The starting design was an antibody Fv directed at a DUF7698 domain-containing protein from Actinomycetes.

Target sequence: MNTIEALETQVACRTQTSHRAVLTAYMDTQKADNELLDFFGVIFDADIPAIITELKELGIGEFTISVGQTDMATLLWSFAEHGAAVNGLVKVKSAYVDWTTGEHPMVPAFHLTIT

Starting design: VH: EVQLEESGPELVRPGTSVKISCKASGYTFTDYAMGWVKQRPGHGFEWIGDINLFYGFKTNNEKFRGKAILTADTSSSTAYMQLSSLTSEDSAVYFCARVRISGGTIDYWGQGTSVTVSS VL: DIVLTQAAFSNPVTLGASASISCRSSKSLSLIPGFADLYWYLQKPGQSPQLLIYQGSVRFSGAPDRFSGSGSGTDFTLRISRVEAEDVGVYYCAQSFDMPYTFGGGTKLEIK

Backbone model:
Amino acid sequence: MNTIEALETQVACRTQTSHRAVLTAYMDTQKADNELLDFFGVIFDADIPAIITELKELGIGEFTISVGQTDMATLLWSFAEHGAAVNGLVKVKSAYVDWTTGEHPMVPAFHLTIT
Amino acid sequence: EVQLEESGPELVRPGTSVKISCKASGYTFTDYAMGWVKQRPGHGFEWIGDINLFYGFKTNNEKFRGKAILTADTSSSTAYMQLSSLTSEDSAVYFCARVRISGGTIDYWGQGTSVTVSS
Amino acid sequence: DIVLTQAAFSNPVTLGASASISCRSSKSLSLIPGFADLYWYLQKPGQSPQLLIYQGSVRFSGAPDRFSGSGSGTDFTLRISRVEAEDVGVYYCAQSFDMPYTFGGGTKLEIK
């Protein structure tokens, strides 16, 4: 069962109680047709513990962060403190559509692993 | 405390251009996209497009290709929309709107800029 | 383009009663049950729109708790319990599921 398939199974059971950042990331990942869950939207530091807790409960061991925000170093540090460390730099499809080509542009992202 | 302040009303002639500004305050400007929406009586709301302020990506409604050009100046936290080759169909109220990058939620709107194109 | 259909007027309601406003989409807006790329906005007379509900059912932090959103797939409902005079205006649904993003035609809420 791939990461997106697992999310669809468990998120459907938890839509009323699931953390909204994770649910929004699922929708963006599906629209861009990425294989791994990608966080394209702004991530607030205060949400990081809850995000990681939900990912662990869903059995998700890896994900990407493609959002461009001003505090990336602090953000990645906080993820690492809560058990999700940067494993590398990758490129993923952005949730935005390049309207001249009709395609999702490739953007840089951090690849993170849990536990 | 999130505020989007648009430039004042415009009365312009057909065939000219107009540039509407939207100054943002109370949040980190580049953490959100800026969208633009047109409202005319009898036509409701029409989404014009968004500009991602971190990456510079633009997403536009095809209906407005060549009509609207979206830009921004991050140093002044100000977004712009230029409307060109104005006709009476462009007479409307234009809103800037803060867009959550993920999901596309418009959570705050400017006060609107009235553009009147008169012959 | 996704068409969002709303009736132009709600049934008039008395102050303190409940009101419901419907929105029908020409295409499903849900990939996951209970989570849709659908929004509800209120435009009061002479004002800009304000967000009430996003993701089909999540109340925006600035919206009064008497507003609730429900529905999935193609059929969505905004409910207003205990309608107040300040709730007068036009209610719009909107979608961000597919480009171009689109709005419903609006439903005017009237107090009798």

All structures and binding outcomes here were computed, and none was measured. Numbering is sequential along each chain. Binder residues are marked VH or VL, and unmarked residues belong to the target.

VH sat mainly on the target's loops, with VH Phe54 against Gly68, VH Phe57 against Tyr96, Pro105 and Val107, and VH Ile101 against Phe40 and Tyr96. VH Tyr55 hydrogen-bonded to the Ser66 backbone, and VH Ser102 to Asp28. VL covered a helical surface, where VL Phe35 rested on Leu23, Thr24 and Met27, VL Gln55 hydrogen-bonded to Arg20 and Thr24, and VL Asp37 formed a salt bridge with Lys31. Each variant was made from the best design so far, the incumbent, and compared with it.

## Variant 1: VL 97

The binder with VL Phe97Tyr was predicted to be a hit comparable to the starting design. Either ring only grazed Lys31 from this CDR-L3 position, so the added hydroxyl apparently offered little. The mutation was not kept.

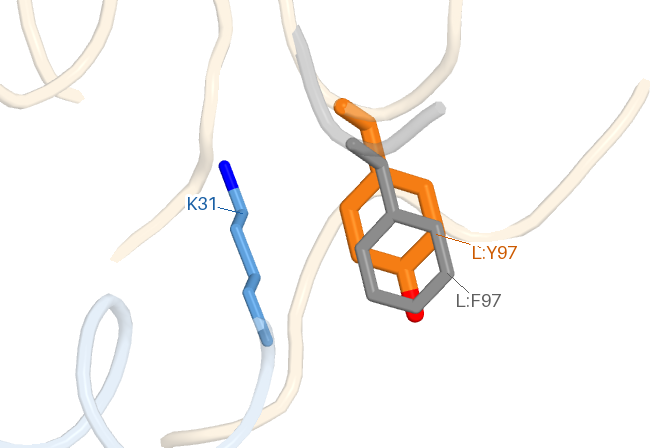
VL Phe97Tyr near Lys31, with the old side chain gray, the new one orange and target residues blue. In every panel, a dashed line is a polar contact in that particular model; the text goes by what most predictions agree on, which may be fewer bonds.

## Variant 2: VH 57 and 102, VL 37

The VH Phe57Leu/VH Ser102Val/VL Asp37Thr variant was a far weaker predicted binder than the incumbent and could not be placed reliably. It gave up an aromatic ring against Tyr96, a hydroxyl bonded to Asp28 and a charge paired with Lys31. Any of these losses could have mattered.

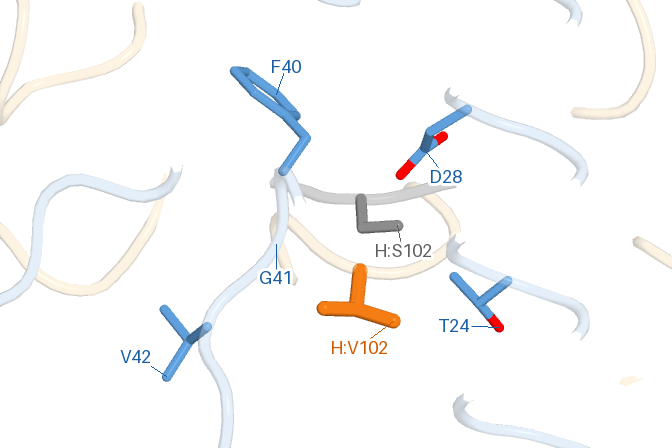
VH Ser102Val near Thr24, Asp28 and Phe40 to Val42.

## Variant 3: VH 102, VL 32

Introducing VH Ser102Arg/VL Ile32Leu greatly improved predicted binding, and both mutations were carried forward. In CDR-H3, the serine had bonded to Asp28. The arginine instead lay along Thr24 and Ala25 and hydrogen-bonded to the backbone of Phe40, Gly41 and Val42. A long side chain tipped with hydrogen-bond donors is well suited to reaching a loop's exposed carbonyls.

In CDR-L1, the leucine only brushed Glu8 and Leu23, whereas the isoleucine had packed against Val11 and Tyr26. Elsewhere, VH Asp31 gained a hydrogen bond to Thr70. The contacts pointed to the arginine, but this variant alone could not divide the credit.

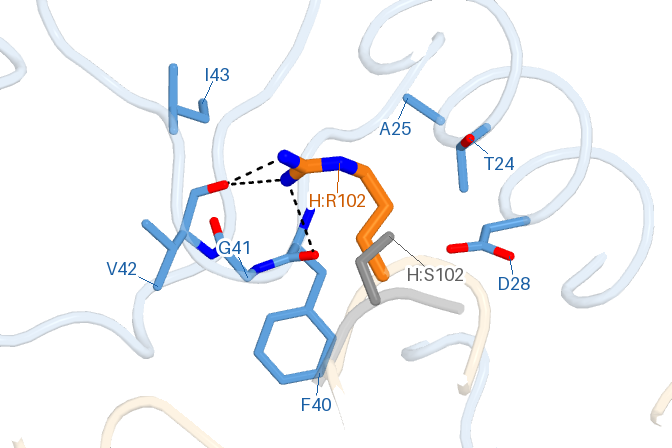
VH Ser102Arg among Thr24, Ala25, Asp28 and Phe40 to Ile43.

## Variant 4: VH 102

The sequence containing VH Arg102Ser was predicted to bind far more loosely. Serine recovered its bond to Asp28 but did not reach the loop backbone. Because VL Leu32 remained, this reversion isolated the arginine as a major contributor, and the incumbent kept it.

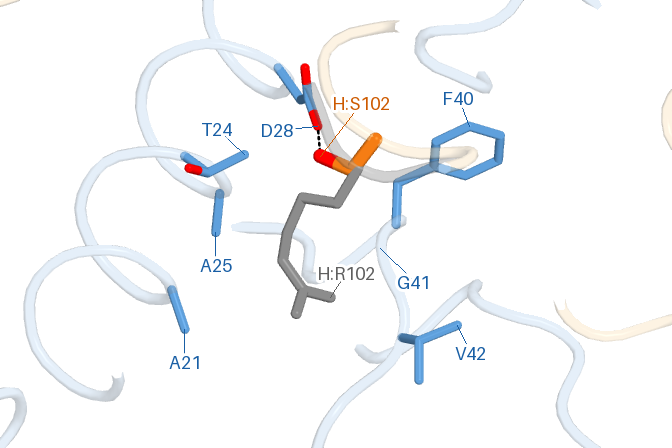
VH Arg102Ser near Thr24, Asp28 and Phe40 to Val42.

## Variant 5: VH 32, VL 96

When VH Tyr32Ser/VL Ser96Ala was modeled, the complex was strongly destabilized, leaving no dependable binding geometry. VH Tyr32 in CDR-H1 had leaned on Val42, while VL Ser96 had only skimmed Lys31. Losing the ring seemed the likelier cause, though neither mutation was tested alone.

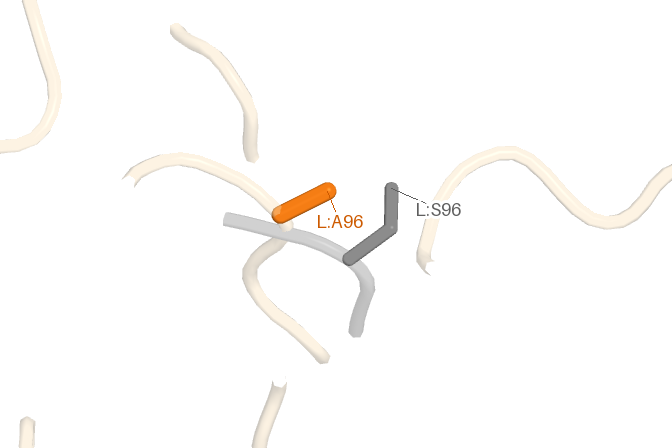
VL Ser96Ala, with no target residue close enough to be drawn.

## Variant 6: VH 55, VL 34 and 35

The binder with VH Tyr55Asn/VL Gly34Ala/VL Phe35Val was a far weaker predicted hit, and its placement was uncertain. VH Tyr55 had contacted Phe40, Val67, Val107 and Pro108 and bonded to the Val67 backbone. VL Phe35 had covered Leu23 and Met27, while VL Gly34 had scarcely met Arg20. Replacing both rings plausibly stripped hydrophobic packing from both chains at once.

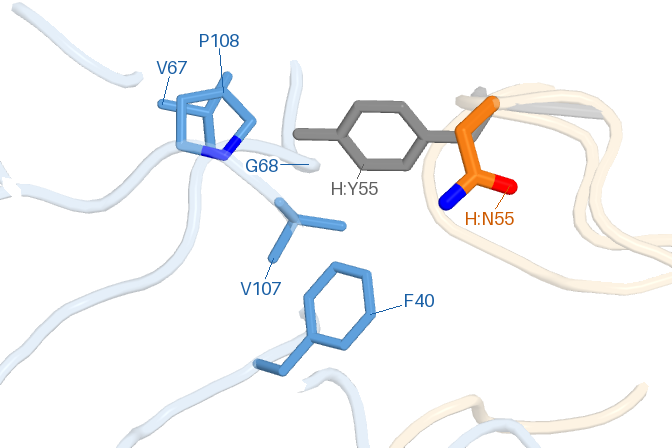
VH Tyr55Asn, laid onto the earlier design's pose, near Phe40, Val67, Val107 and Pro108.

## Variant 7: VH 102

The VH Arg102Leu variant, set against the incumbent, was a far weaker predicted binder and found no convincing fit. Leucine offers a nonpolar surface, but its side chain cannot donate hydrogen bonds to the Phe40 to Val42 backbone. Together with the serine result, this suggested that the position needed both reach and donors.

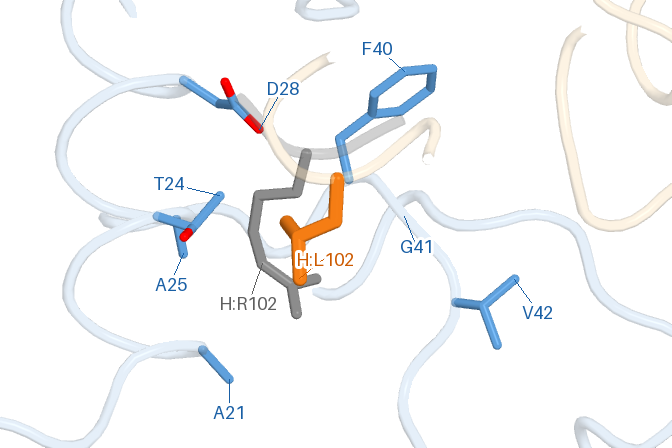
VH Arg102Leu near Thr24, Ala25 and Phe40 to Val42.

## Variant 8: VH 55 and 101

When introduced into the binder, VH Tyr55Asp/VH Ile101Met severely impaired predicted binding, and no trustworthy complex emerged. Both original residues had touched Phe40. A short, charged aspartate was probably a poor match for the tyrosine's hydrophobic surroundings, although the flexible methionine may also have contributed.

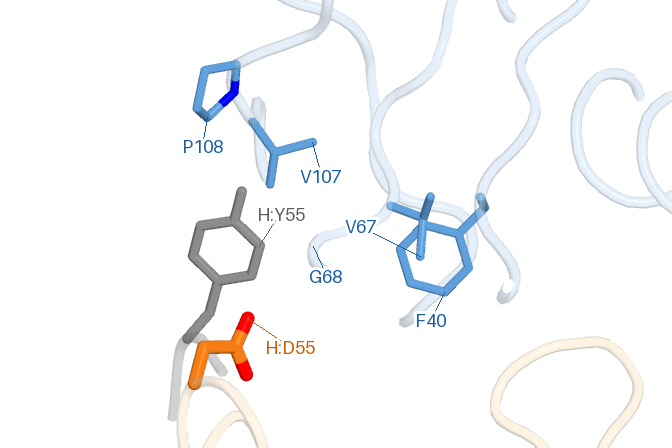
VH Tyr55Asp near Phe40, Val67, Val107 and Pro108.

## Variant 9: VL 99

The sequence containing VL Met99Ala was predicted to bind more tightly and became the incumbent. Neither residue made a lasting contact with the target from this CDR-L3 position, so the contacts did not explain the gain.

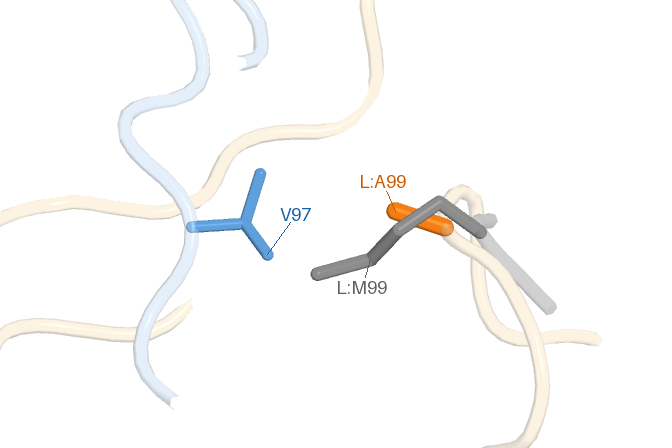
VL Met99Ala near Val97.

## Variant 10: VH 101

When VH Ile101Lys was modeled, the complex was greatly destabilized. The isoleucine had lain against Phe40 and Gly41. Lysine kept the Phe40 contact and added a hydrogen bond to the Gly68 backbone, but lost Gly41, as did neighboring VH Arg102. The new bond apparently could not pay for placing a charge beside Phe40 and disturbing the arginine.

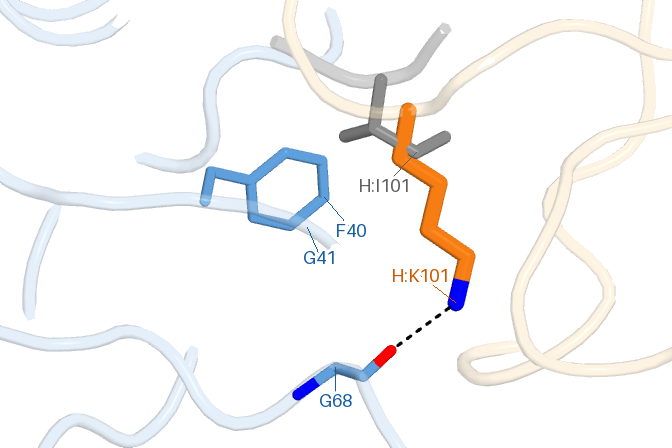
VH Ile101Lys near Phe40, Gly41 and Gly68.

## Variant 11: VH 51

The binder with VH Ile51Trp was predicted to be a far weaker hit, with no settled position on the target. The isoleucine had made no consistent target contact, so the bulky indole may have acted indirectly by distorting CDR-H2.

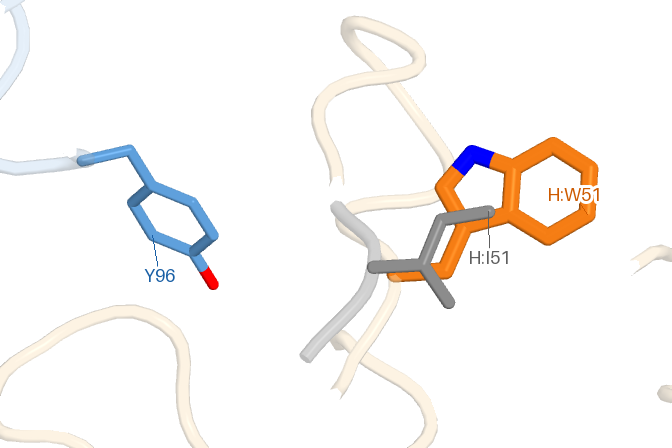
VH Ile51Trp near Tyr96.

## Variant 12: VL 37 and 96

The VL Asp37Glu/VL Ser96Gly variant was a far weaker predicted binder. Glutamate kept the negative charge but lay against Met27, and the salt bridge to Lys31 disappeared. Glycine, like serine, only grazed Lys31, though it may have loosened CDR-L3. The lost bridge suggested that side-chain length mattered as well as charge.

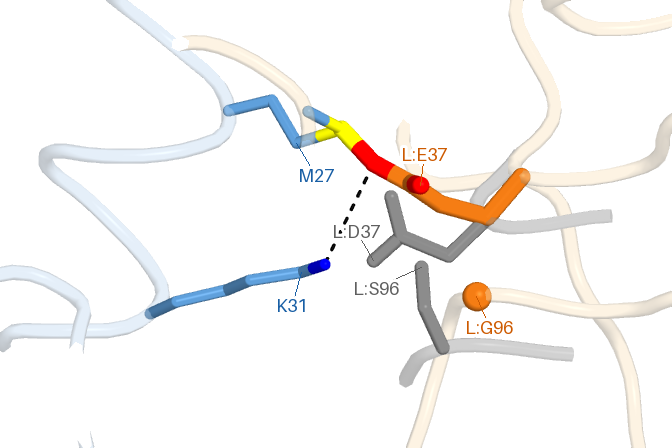
VL Asp37Glu/VL Ser96Gly near Met27 and Lys31.

## Variant 13: VH 50 and 55

Introducing VH Asp50Tyr/VH Tyr55Val sharply impaired predicted binding and left the docking unresolved. Valine is hydrophobic, but lacks the tyrosine's reach across Phe40 and Val107 and its hydroxyl for the Val67 backbone. VH Asp50 had no regular target contact, yet a ring there could have crowded its neighbors.

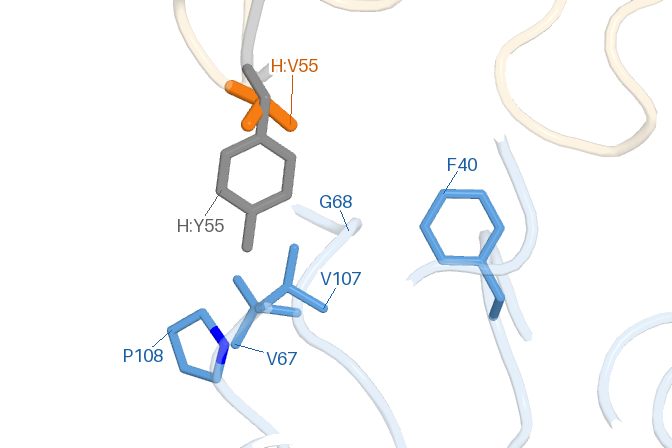
VH Tyr55Val near Phe40, Val67, Val107 and Pro108.

## Variant 14: VH 54

The sequence containing VH Phe54Val was predicted to bind far more loosely, without a reliable orientation. The phenylalanine in CDR-H2 had covered Val67 and Gly68. Glycine leaves the backbone open to a flat ring, and short, branched valine probably could not cover that surface.

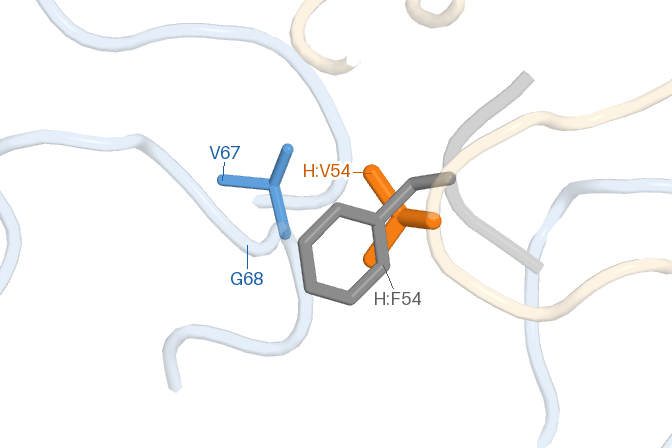
VH Phe54Val near Val67 and Gly68.

## Variant 15: VH 57, VL 97 and 101

When VH Phe57Trp/VL Phe97Tyr/VL Tyr101His was modeled, the complex was stabilized, and all three mutations entered the incumbent. Tryptophan retained the contacts with Tyr96, Pro105 and Val107 and extended to Phe40 and Ser94. VH Thr28 and VH Tyr32 also picked up packing against Thr70 and Val42, respectively. Neither new VL residue touched the target consistently, and VL Phe97Tyr had earlier been neutral. The larger ring was thus a plausible explanation, but was never isolated.

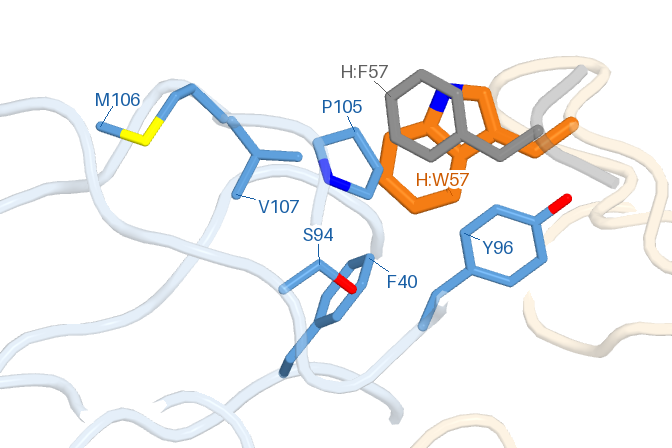
VH Phe57Trp among Phe40, Ser94, Tyr96, Pro105 and Val107.

## Variant 16: VH 54 and 59

The binder with VH Phe54Lys/VH Thr59Trp was a far weaker predicted hit and could not be positioned with confidence. Lysine replaced the ring over Val67 and Gly68, while tryptophan replaced a small residue hydrogen-bonded to Tyr96. Lost packing, added crowding or both could have been responsible.

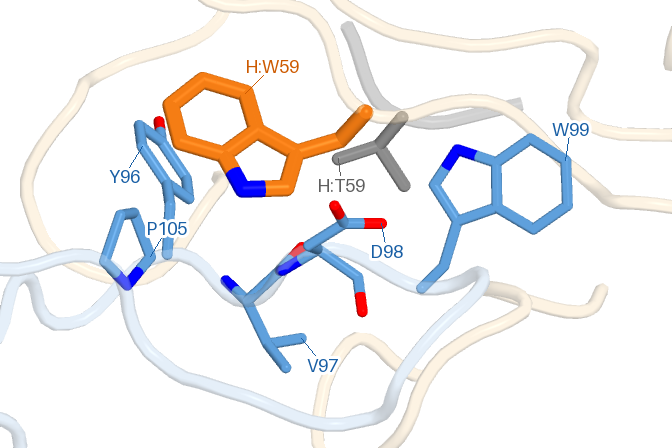
VH Thr59Trp near Tyr96, Trp99 and Pro105.

## Variant 17: VL 54

The VL Tyr54Arg variant was a far weaker predicted binder than the incumbent. This framework tyrosine had only brushed Arg20. Arginine put a like charge close to that residue, and the hydrogen bond from VL Gln55 to Arg20 was lost, making repulsion the likely cause.

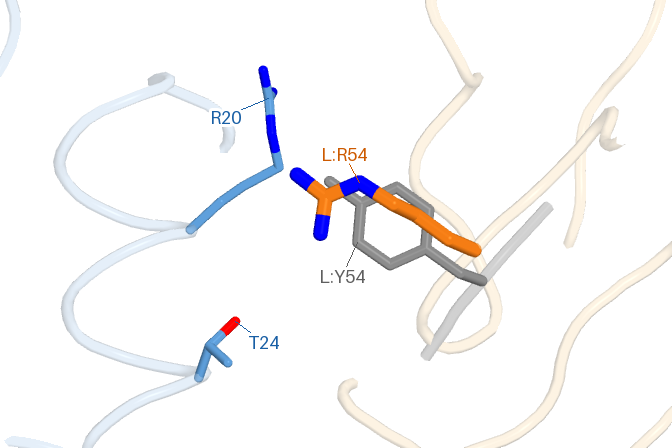
VL Tyr54Arg near Arg20 and Thr24.

## What the predictions favored

The best design was variant 15, predicted to bind far better than the start, with a confidently modeled interface. It carried VH Phe57Trp/Ser102Arg and VL Ile32Leu/Phe97Tyr/Met99Ala/Tyr101His.

Final design: VH: EVQLEESGPELVRPGTSVKISCKASGYTFTDYAMGWVKQRPGHGFEWIGDINLFYGWKTNNEKFRGKAILTADTSSSTAYMQLSSLTSEDSAVYFCARVRIRGGTIDYWGQGTSVTVSS VL: DIVLTQAAFSNPVTLGASASISCRSSKSLSLLPGFADLYWYLQKPGQSPQLLIYQGSVRFSGAPDRFSGSGSGTDFTLRISRVEAEDVGVYYCAQSYDAPHTFGGGTKLEIK

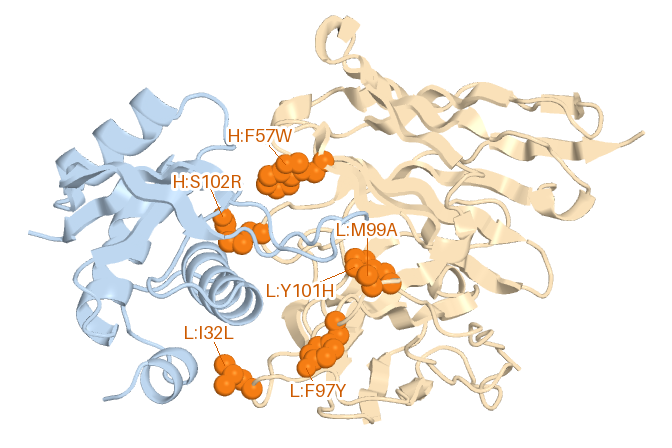
The final complex, with the target pale blue, the binder pale orange and side chains that differ from the start as orange spheres.

The predictions most clearly favored arginine at VH 102, reaching across the helix to the Phe40 to Val42 backbone, beside a nonpolar isoleucine at VH 101. They also favored an aromatic CDR-H2: phenylalanine at VH 54 over Val67 and Gly68, tyrosine at VH 55 against Phe40 and Val67, and tryptophan at VH 57 against Tyr96 and Pro105. Along the helix, the preferred designs kept a ring at VL 35 over Leu23 and Met27, and aspartate at VL 37 for Lys31. The evidence for VH 55, VH 57, VL 35 and VL 37 came only from combined mutations, and the preference for alanine at VL 99 remained unexplained.

The predictions argued against shrinking the interface aromatics, replacing the arginine at VH 102 with a short or purely nonpolar side chain, adding bulk at VH 51, and placing positive charge at VH 101 or next to the target's Arg20.